User: The target is the PLAT domain of the polyunsaturated fatty acid lipoxygenase ALOX15 from Pongo abelii: GLYRIRVSTGASLYAGSNNQVQLWLVGQHGEAALGTRLWPARGKETELKVEVPEYLGPLLFVKLRKRHLLTDDAWFCNWISVQGPGAGDEVRFPCYRWVEGNGVLSLPEGTGR

The starting binder is an antibody Fv: VH: QVQLQESGPGLVKPSETLSLTCTVSGFTLSKYYDHWVRQAPGKGLEWLGVIDSKRNPSYNTPFTSRLTISVDTSKNQFSLKLSSVTAADTAVYYCARVYPMKSGHWGQGTLVTVSS VL: EIVLTQSPDFQSVTPKEKVTITCRASQSVDGNLHWYQQKPDQSPKLLIKHANILDSGIPSRFSGSGSGTDFTLTINSLEAEDAATYYCQQTATTLVTFGQGTKLEIK

A model of the two together, with the target as the first chain:
Amino acid sequence: GLYRIRVSTGASLYAGSNNQVQLWLVGQHGEAALGTRLWPARGKETELKVEVPEYLGPLLFVKLRKRHLLTDDAWFCNWISVQGPGAGDEVRFPCYRWVEGNGVLSLPEGTGR
Amino acid sequence: QVQLQESGPGLVKPSETLSLTCTVSGFTLSKYYDHWVRQAPGKGLEWLGVIDSKRNPSYNTPFTSRLTISVDTSKNQFSLKLSSVTAADTAVYYCARVYPMKSGHWGQGTLVTVSS
Amino acid sequence: EIVLTQSPDFQSVTPKEKVTITCRASQSVDGNLHWYQQKPDQSPKLLIKHANILDSGIPSRFSGSGSGTDFTLTINSLEAEDAATYYCQQTATTLVTFGQGTKLEIK
């Protein structure tokens, strides 16, 4: 089904990043790597609409990975929001931290399920 | 290592334009923020503005009509132009470059006196 | 505009004492608060970035704490060379501001 994903970047002077960000959705019944990449801009919500053919079930967490070729450009991520197919509930995954390096970070659900 | 050096006239007449250049040498990253800060004699630090490596500026509110900050990436330089100066613009002017979450580097400062 | 108010404006201190300087923001800056040291006739020098991260080469007697609106710079055992003016700076928006400064002198 079609997922709508919003990625909120902090509004502070240095919060955005020129590095590429990749996302995964992790549900009770499966995990999907999203094909779309994004470059987070200061003070913006970046919206992605992504078709996920797999059945994931209720979402547990989101994984993210920021990657750099030359310079590790730190990113301040507020949160990632995911709305499933149809009139599905919006699930928010809080971050509120500086994302540095090339590692994979897991963001658990913040709304309680 | 990163080094910054301010250059420009030390004396400017009232109503004229104060013009300074900061030359950055040594290590350079592709994403940076270039600031101008001044300090009147015996006073605290006053932030003037910033320009990023993509040439997006932001200016302190009192200066929006008089201040232009620009960057020349090919020369690794950035500049300040402050128009219509008065004696109140007499200060030590500092340039600074910030590599976010990495490092921040300041010039030694240059005194600019506005006097007829 | 986010106003930063430091306290005290001035403090006369004895070597080896613990010194605490505060910075209060007029609205939340989250962790986007930095501390600078400026000795007479010198440019400012970054001490602490993002509230509590010591910059490279800065002695461990310096530390920072706080989040939101209330921040503290601590010098755990003052050295004579620490006589200087200290400024807080916020970068929570594209409109950067500095505190008014805190001058430390040796008694």
């Amino acid at each position: 089904g079609l997922y709508r994903i919003r990625v909120s970047t902090g509004a502070s002077l240095y919060a955005g990043s020129n590095n590429q960000v990749q996302l995964w959705l992790v549900g009770q019944h499966g995990e999907a790597a999203l094909g779309t990449r994004l470059w987070p801009a200061r003070g913006k919500e970046t919206e992605l609409k992504v078709e996920v053919p797999e059945y994931l079930g209720p979402l547990l967490f989101v994984k993210l990975r920021k990657r750099h070729l030359l310079t590790d450009d730190a990113w301040f991520c507020n949160w990632i929001s995911v709305q499933g197919p149809g009139a599905g509930d919006e699930v928010r995954f809080p971050c509120y931290r500086w994302v540095e390096g090339n590692g994979v970070l897991s963001l658990p659900e913040g709304t309680g399920r | 290592q990163v080094q910054l050096q301010e250059s420009g006239p030390g004396l400017v007449k009232p109503s004229e334009t104060l013009s300074l250049t900061c030359t950055v040498s040594g290590f350079t990253l592709s994403k940076y923020y270039d600031h101008w800060v001044r300090q009147a004699p015996g006073k605290g630090l006053e932030w003037l503005g910033v320009i990023d490596s993509k040439r997006n500026p932001s200016y302190n509110t009192p200066f929006t009509s008089r201040l232009t900050i620009s960057v020349d990436t090919s020369k690794n330089q950035f500049s300040l132009k402050l128009s219509s100066v008065t004696a109140a613009d007499t200060a030590v002017y500092y340039c600074a470059r910030v590599y976010p979450m990495k490092s921040g580097h300041w010039g030694q400062g240059t005194l600019v006196t506005v006097s007829s | 505009e986010i106003v930063l108010t430091q306290s005290p404006d001035f403090q006369s201190v004895t070597p080896k004492e613990k010194v605490t300087i505060t910075c209060r923001a007029s609205q939340s800056v989250d962790g986007n608060l930095h501390w600078y040291q400026q000795k007479p006739d010198q440019s400012p020098k970054l001490l602490i970035k993002h509230a509590n991260i010591l910059d490279s080469g800065i002695p461990s007697r310096f530390s920072g704490s706080g989040s939101g609106t209330d921040f503290t710079l601590t010098i755990n055992s003052l050295e004579a060379e620490d006589a200087a003016t200290y400024y807080c700076q916020q970068t929570a928006t594209t409109l950067v501001t500095f505190g008014q400064g805190t001058k430390l002198e040796i008694k």

Where do they meet?

Reply: All structures and binding effects here are computed predictions, not measurements. Binder residues carry H: or L: for the heavy or light chain, target residues have no prefix, and numbering is sequential along each chain.

The site is mostly loops. H:Y33, H:V98, H:P100 and L:T91 surround Y14, and H:H35 hydrogen bonds to it. Neighbouring L13 touches H:Y33 and L:T94 and shares a backbone hydrogen bond with L:T91. W98, on a strand, meets H:M101 and L:H50, while D72 and D73 form salt bridges with H:K102 and H:K31 respectively.

User: Should H:M101F with L:T93V be considered a gain-of-binding variant?

Reply: No, it is predicted to lose binding. In the starting design, H:M101 in CDR-H3 lies against A74 and W98, and L:T93 in CDR-L3 grazes A11, S12 and L13. The variant cannot be placed reliably. A rigid ring may fit less well than flexible methionine, but either substitution could be responsible.

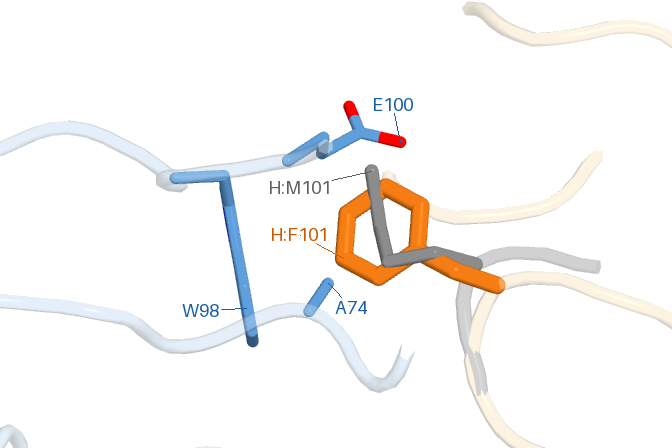
H:M101F beside A74, W98 and E100, with the old side chain gray, the new one orange and target residues blue. The close-ups each come from a single predicted structure, whose polar contacts are dashed; a bond that most other predictions lack is treated as absent in the text.

User: How does H:V98E alter the way the binder recognises the target?

Reply: Predicted recognition worsens. H:V98 in CDR-H3 rests against Y14. No dependable structure emerges with glutamate, but putting a charge in place of a nonpolar contact with that ring is plausibly costly.

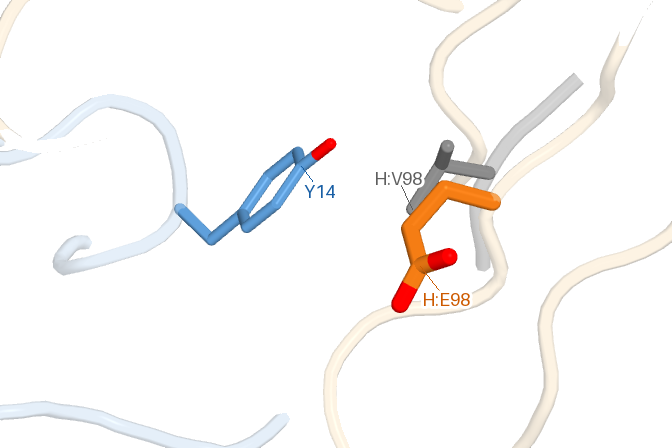
H:V98E beside Y14.

User: For L:N32T with L:A92Q, which way does binding move?

Reply: Sharply downward, in the prediction. L:N32 in CDR-L1 lightly touches S12 and W98, and L:A92 in CDR-L3 skims A11 through L13. The variant's placement is uncertain, and these faint contacts explain neither the size of the loss nor which substitution causes it.

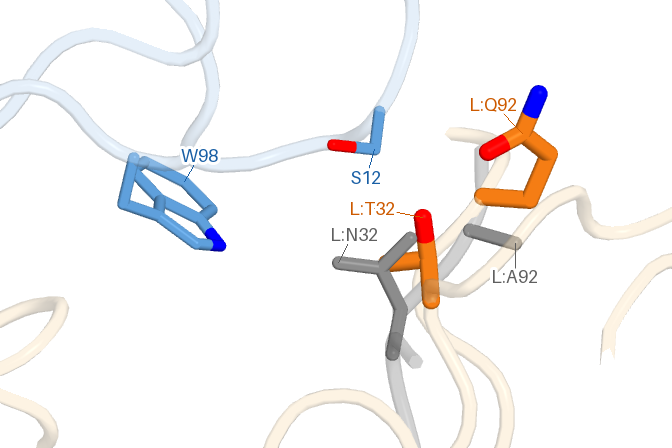
L:A92Q and L:N32T with S12 and W98.

User: Does L:T93F tighten or loosen the modelled complex?

Reply: It loosens it. Threonine brushes A11, S12 and L13, whereas phenylalanine brushes only L13. The ring seems to add bulk at the rim without finding a surface to cover.

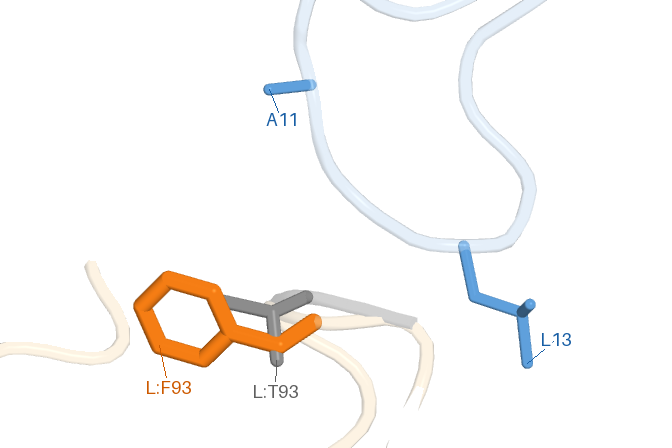
L:T93F near A11 and L13.

User: Give me a call on H:Y33F with H:D52E: keep, cut, or indifferent?

Reply: Keep; predicted binding improves, and this becomes the current lead. H:D52 in CDR-H2 has no stable target contact, but H:E52 forms a salt bridge with R42, probably because it reaches one carbon further. H:F33 in CDR-H1 covers L13 and Y14 as tyrosine does. The hydrogen bond from H:K54 to N18 and the salt bridge from H:K102 to D72 are lost. The paired change alone cannot show which substitution helps.

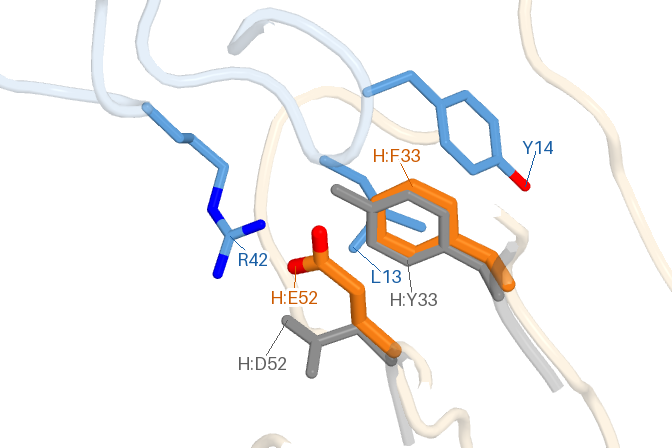
H:Y33F and H:D52E with L13, Y14 and R42.

User: Would H:L29E strengthen how the binder grips the target?

Reply: No, predicted binding stays roughly level, so the lead stands. This CDR-H1 leucine sits against T71, which glutamate hardly reaches. Hydrogen bonds appear from H:S30 to T71 and from L:A92 to S12. Perhaps offsetting them, H:K31 loses its bond to the G16 backbone, H:K102 leaves D72, and H:R55 approaches the similarly positive R42.

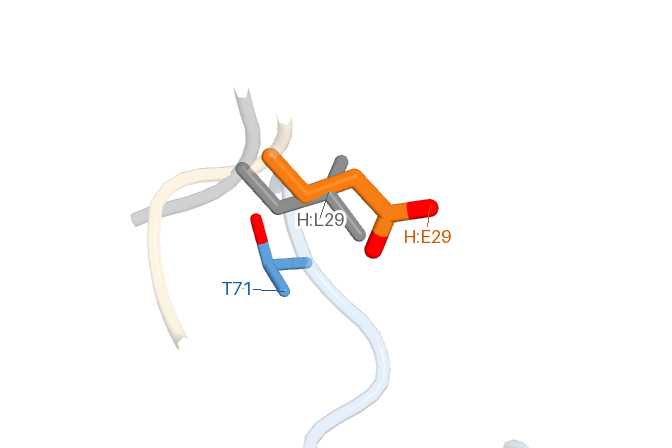
H:L29E beside T71.

User: Is the reversion H:F33Y a gain-of-binding variant?

Reply: No, it is neutral in the model, and H:F33 stays. Both rings cover L13 and Y14. H:S30 gains bonds to T71 and H:K102 regains its D72 salt bridge, while H:K31 releases G16. Since this variant differs from the start only by H:D52E, that substitution appears to carry the earlier gain.

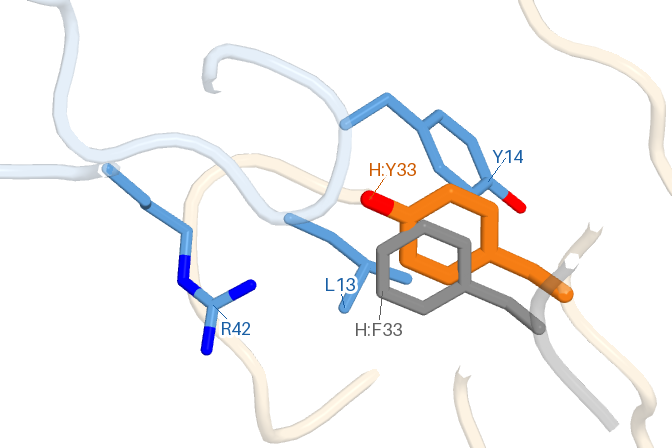
H:F33Y with L13, Y14 and R42.

User: How do H:M101E and L:A92Y together alter recognition?

Reply: It is predicted to worsen. In the current lead, H:M101 covers A74, W98 and E100. Glutamate instead lies against T71 and D72 and hydrogen bonds to the D72 and D73 backbone, close to D72's negative charge. H:P100 also shifts from Y14 to D73, while L:Y92 skims the same loop as alanine. Lost aromatic contacts and repulsion are plausible causes, though the tyrosine may contribute.

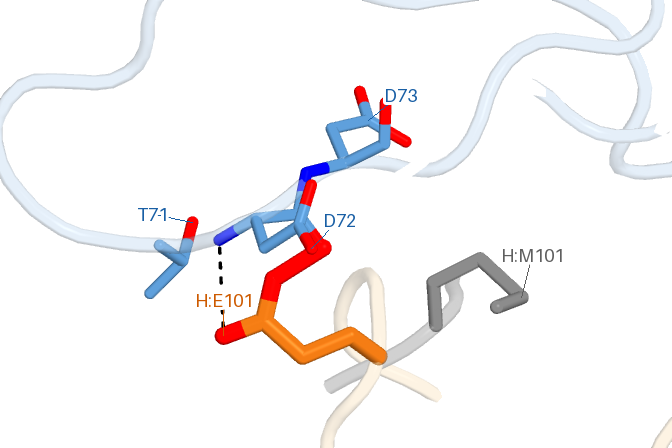
H:M101E with T71, D72 and D73, the old binder laid onto the new pose.

User: For H:F33I with L:T93I, what is the direction of any change?

Reply: Steeply downward for predicted binding, with no trustworthy arrangement to inspect. The pair removes the ring covering L13 and Y14 and changes a threonine at the rim. Isoleucine may be a poor replacement for a flat aromatic face, but L:T93F loses ground alone, so L:T93I may share the blame.

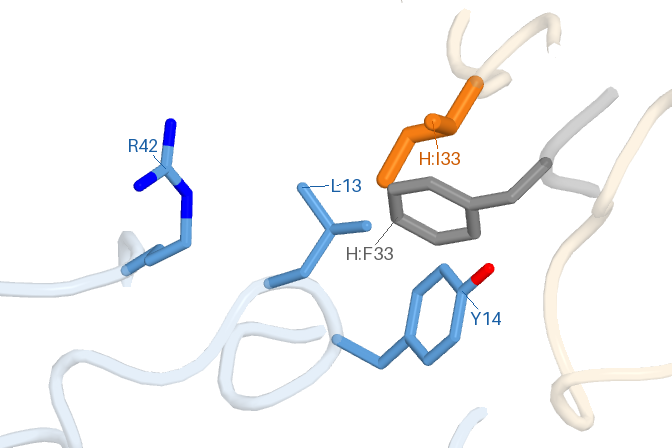
H:F33I with L13, Y14 and R42.

User: In the model, does H:S30H with L:A92M tighten or loosen the complex?

Reply: It loosens the modelled complex. H:S30 in CDR-H1 just reaches N18 and T71, whereas histidine settles against L70. L:M92 keeps alanine's glancing contacts with A11 through L13. These contacts leave the loss unexplained.

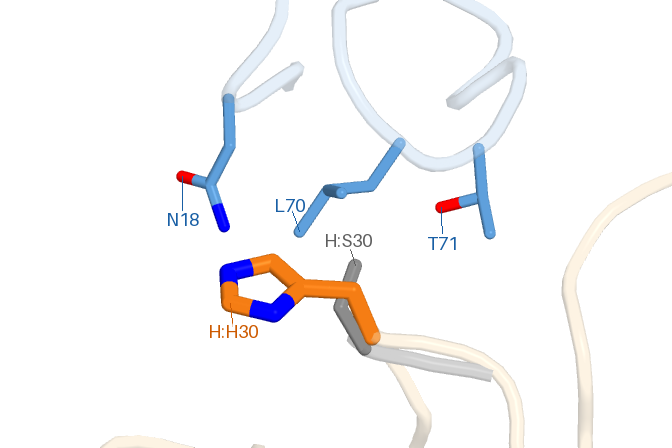
H:S30H with N18, L70 and T71.

User: Keep, cut, or indifferent on H:L29I?

Reply: Indifferent; computed binding is flat, so leucine stays. Both isomers rest against T71, as suits their similar size and chemistry. H:K102 loses its packing against D72 at no evident cost.

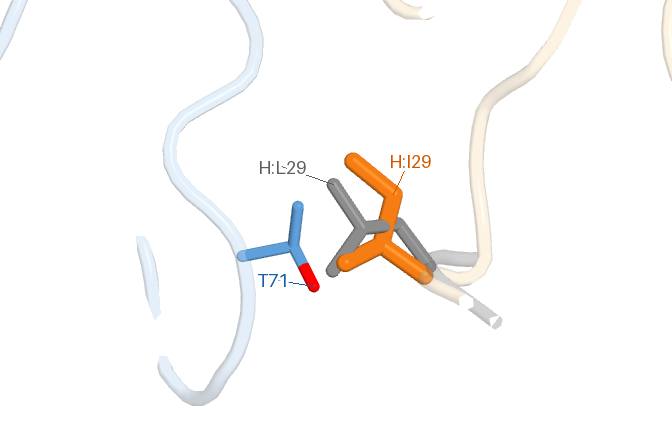
H:L29I beside T71.

User: Would H:P100V strengthen the grip?

Reply: No, expected binding stays about where it is, and proline remains. Valine preserves this CDR-H3 contact with Y14 and adds W98. H:S30 bonds to T71 and H:K102 pairs with D72, but H:L29 leaves T71 and H:K31 loses its G16 bond. The exchanges appear to cancel.

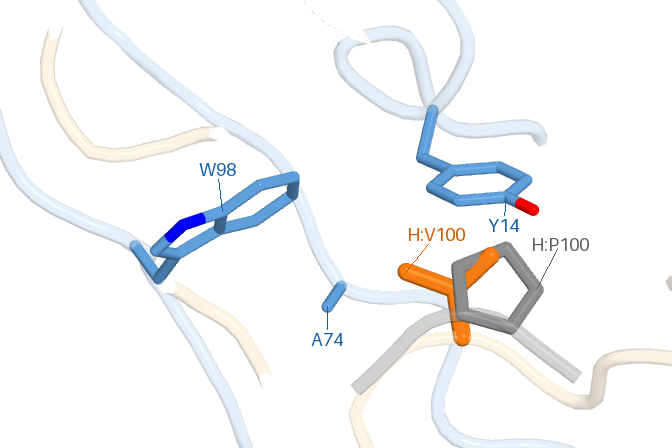
H:P100V with Y14, A74 and W98.

User: Should H:M101L count as a gain-of-binding variant?

Reply: No, it is predicted to be neutral and is not carried forward. Leucine covers A74, W98 and E100 as methionine does, suggesting that either nonpolar chain suits this patch. H:K102 gains the D72 salt bridge, while L:N32 loses the hydrogen bond it makes to S12 in the current lead.

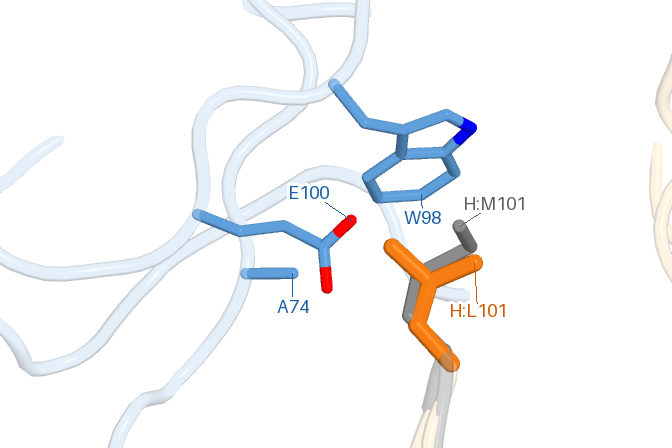
H:M101L with A74, W98 and E100.

User: What do H:E52D and L:N32D together do to recognition?

Reply: Modelled recognition worsens. The shorter H:D52 only grazes R42, losing the salt bridge, and L:D32 trades the S12 hydrogen bond for faint contact with S12 and W98. New links from H:K31 to the Y14 backbone, H:K54 to N18 and H:K102 to D72 apparently fail to compensate. This fits a need for reach at H:52, though the two effects are not separated.

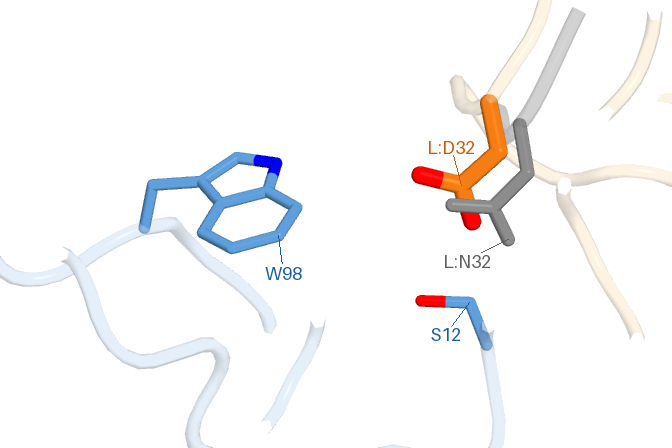
L:N32D with S12 and W98.

User: For H:G104E, which way does binding go, if it moves?

Reply: Slightly upward in the prediction, making this the current lead. Neither glycine nor glutamate at this CDR-H3 position touches the target consistently, so contacts do not explain the gain. An effect on loop shape or overall charge is possible.

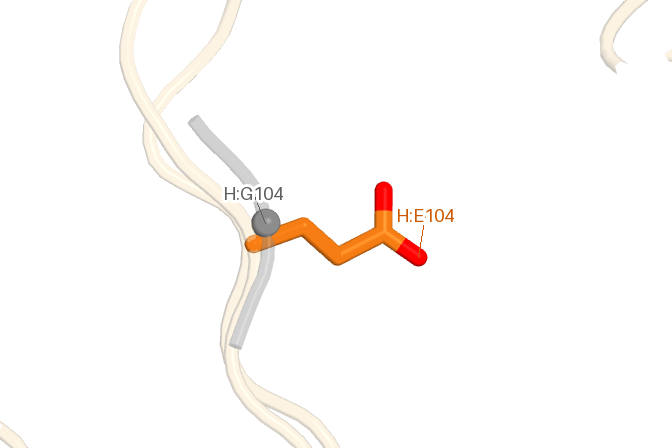
H:G104E, with no target residue close enough to be drawn.

User: Does H:K31N tighten or loosen the complex?

Reply: Neither; modelled binding is about the same, and lysine stays. In CDR-H1, H:K31 pairs with D73, touches N18 and bonds to the G16 backbone. Asparagine gives up the salt bridge and the G16 bond, but still touches D73 and hydrogen bonds to N18. New bonds from H:S30 to T71 and a salt bridge from H:K102 to E100 may make up the difference.

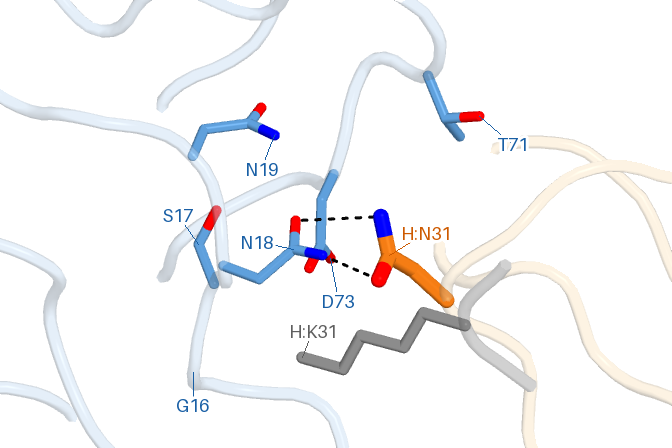
H:K31N with G16, S17, N18, N19, T71 and D73.

User: Would H:L29E strengthen the grip of the current lead?

Reply: Yes, predicted binding strengthens, and the substitution is kept. Glutamate replaces leucine's packing with a hydrogen bond to T71, a polar partner that suits it. H:S30 also bonds to T71 and H:Y99 closes against it, while H:K31 loses its G16 bond. The same substitution is neutral without H:G104E, so its benefit may depend on that background, although the contacts do not show how.

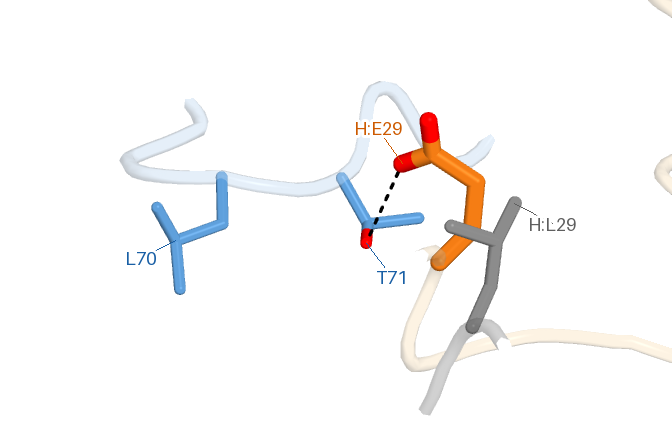
H:L29E with L70 and T71.

User: Which design is best overall?

Reply: The one carrying H:L29E, H:Y33F, H:D52E and H:G104E: VH: QVQLQESGPGLVKPSETLSLTCTVSGFTESKYFDHWVRQAPGKGLEWLGVIESKRNPSYNTPFTSRLTISVDTSKNQFSLKLSSVTAADTAVYYCARVYPMKSEHWGQGTLVTVSS VL: EIVLTQSPDFQSVTPKEKVTITCRASQSVDGNLHWYQQKPDQSPKLLIKHANILDSGIPSRFSGSGSGTDFTLTINSLEAEDAATYYCQQTATTLVTFGQGTKLEIK

It is predicted to bind far better than the start, with moderate confidence in the modelled interface.

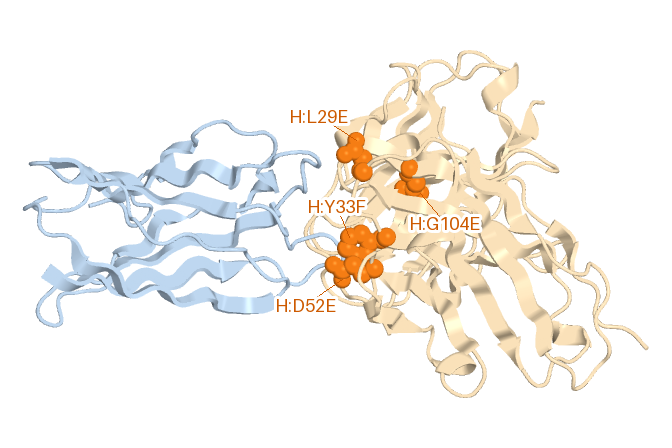
The whole final complex, with the target pale blue, the binder pale orange and side chains that differ from the start as orange spheres.

User: What does this target want from a binder?

Reply: The predictions favor a largely nonpolar cradle for L13 and Y14: phenylalanine or tyrosine at H:33, valine at H:98 and proline or valine at H:100, supported by L:T94 and by hydrogen bonds from H:H35 and L:T91. At W98 they favor methionine or leucine at H:101, alongside L:H50.

Around that core, they favor polar partners with enough reach. H:E52 pairs with R42, H:E29 and H:S30 bond to T71, L:N32 bonds to S12, and H:K102 pairs with D72 and E100. Lysine or asparagine serves at H:31 beside D73, and H:E104 helps slightly without steady contact.

They disfavor glutamate at H:98 and phenylalanine at L:93. Other nonpolar replacements at L:93, larger residues at L:92 or H:30, glutamate or phenylalanine at H:101, isoleucine at H:33, aspartate at H:52 and replacing L:N32 also look unfavorable, though those losses come from paired substitutions and cannot be pinned on one residue.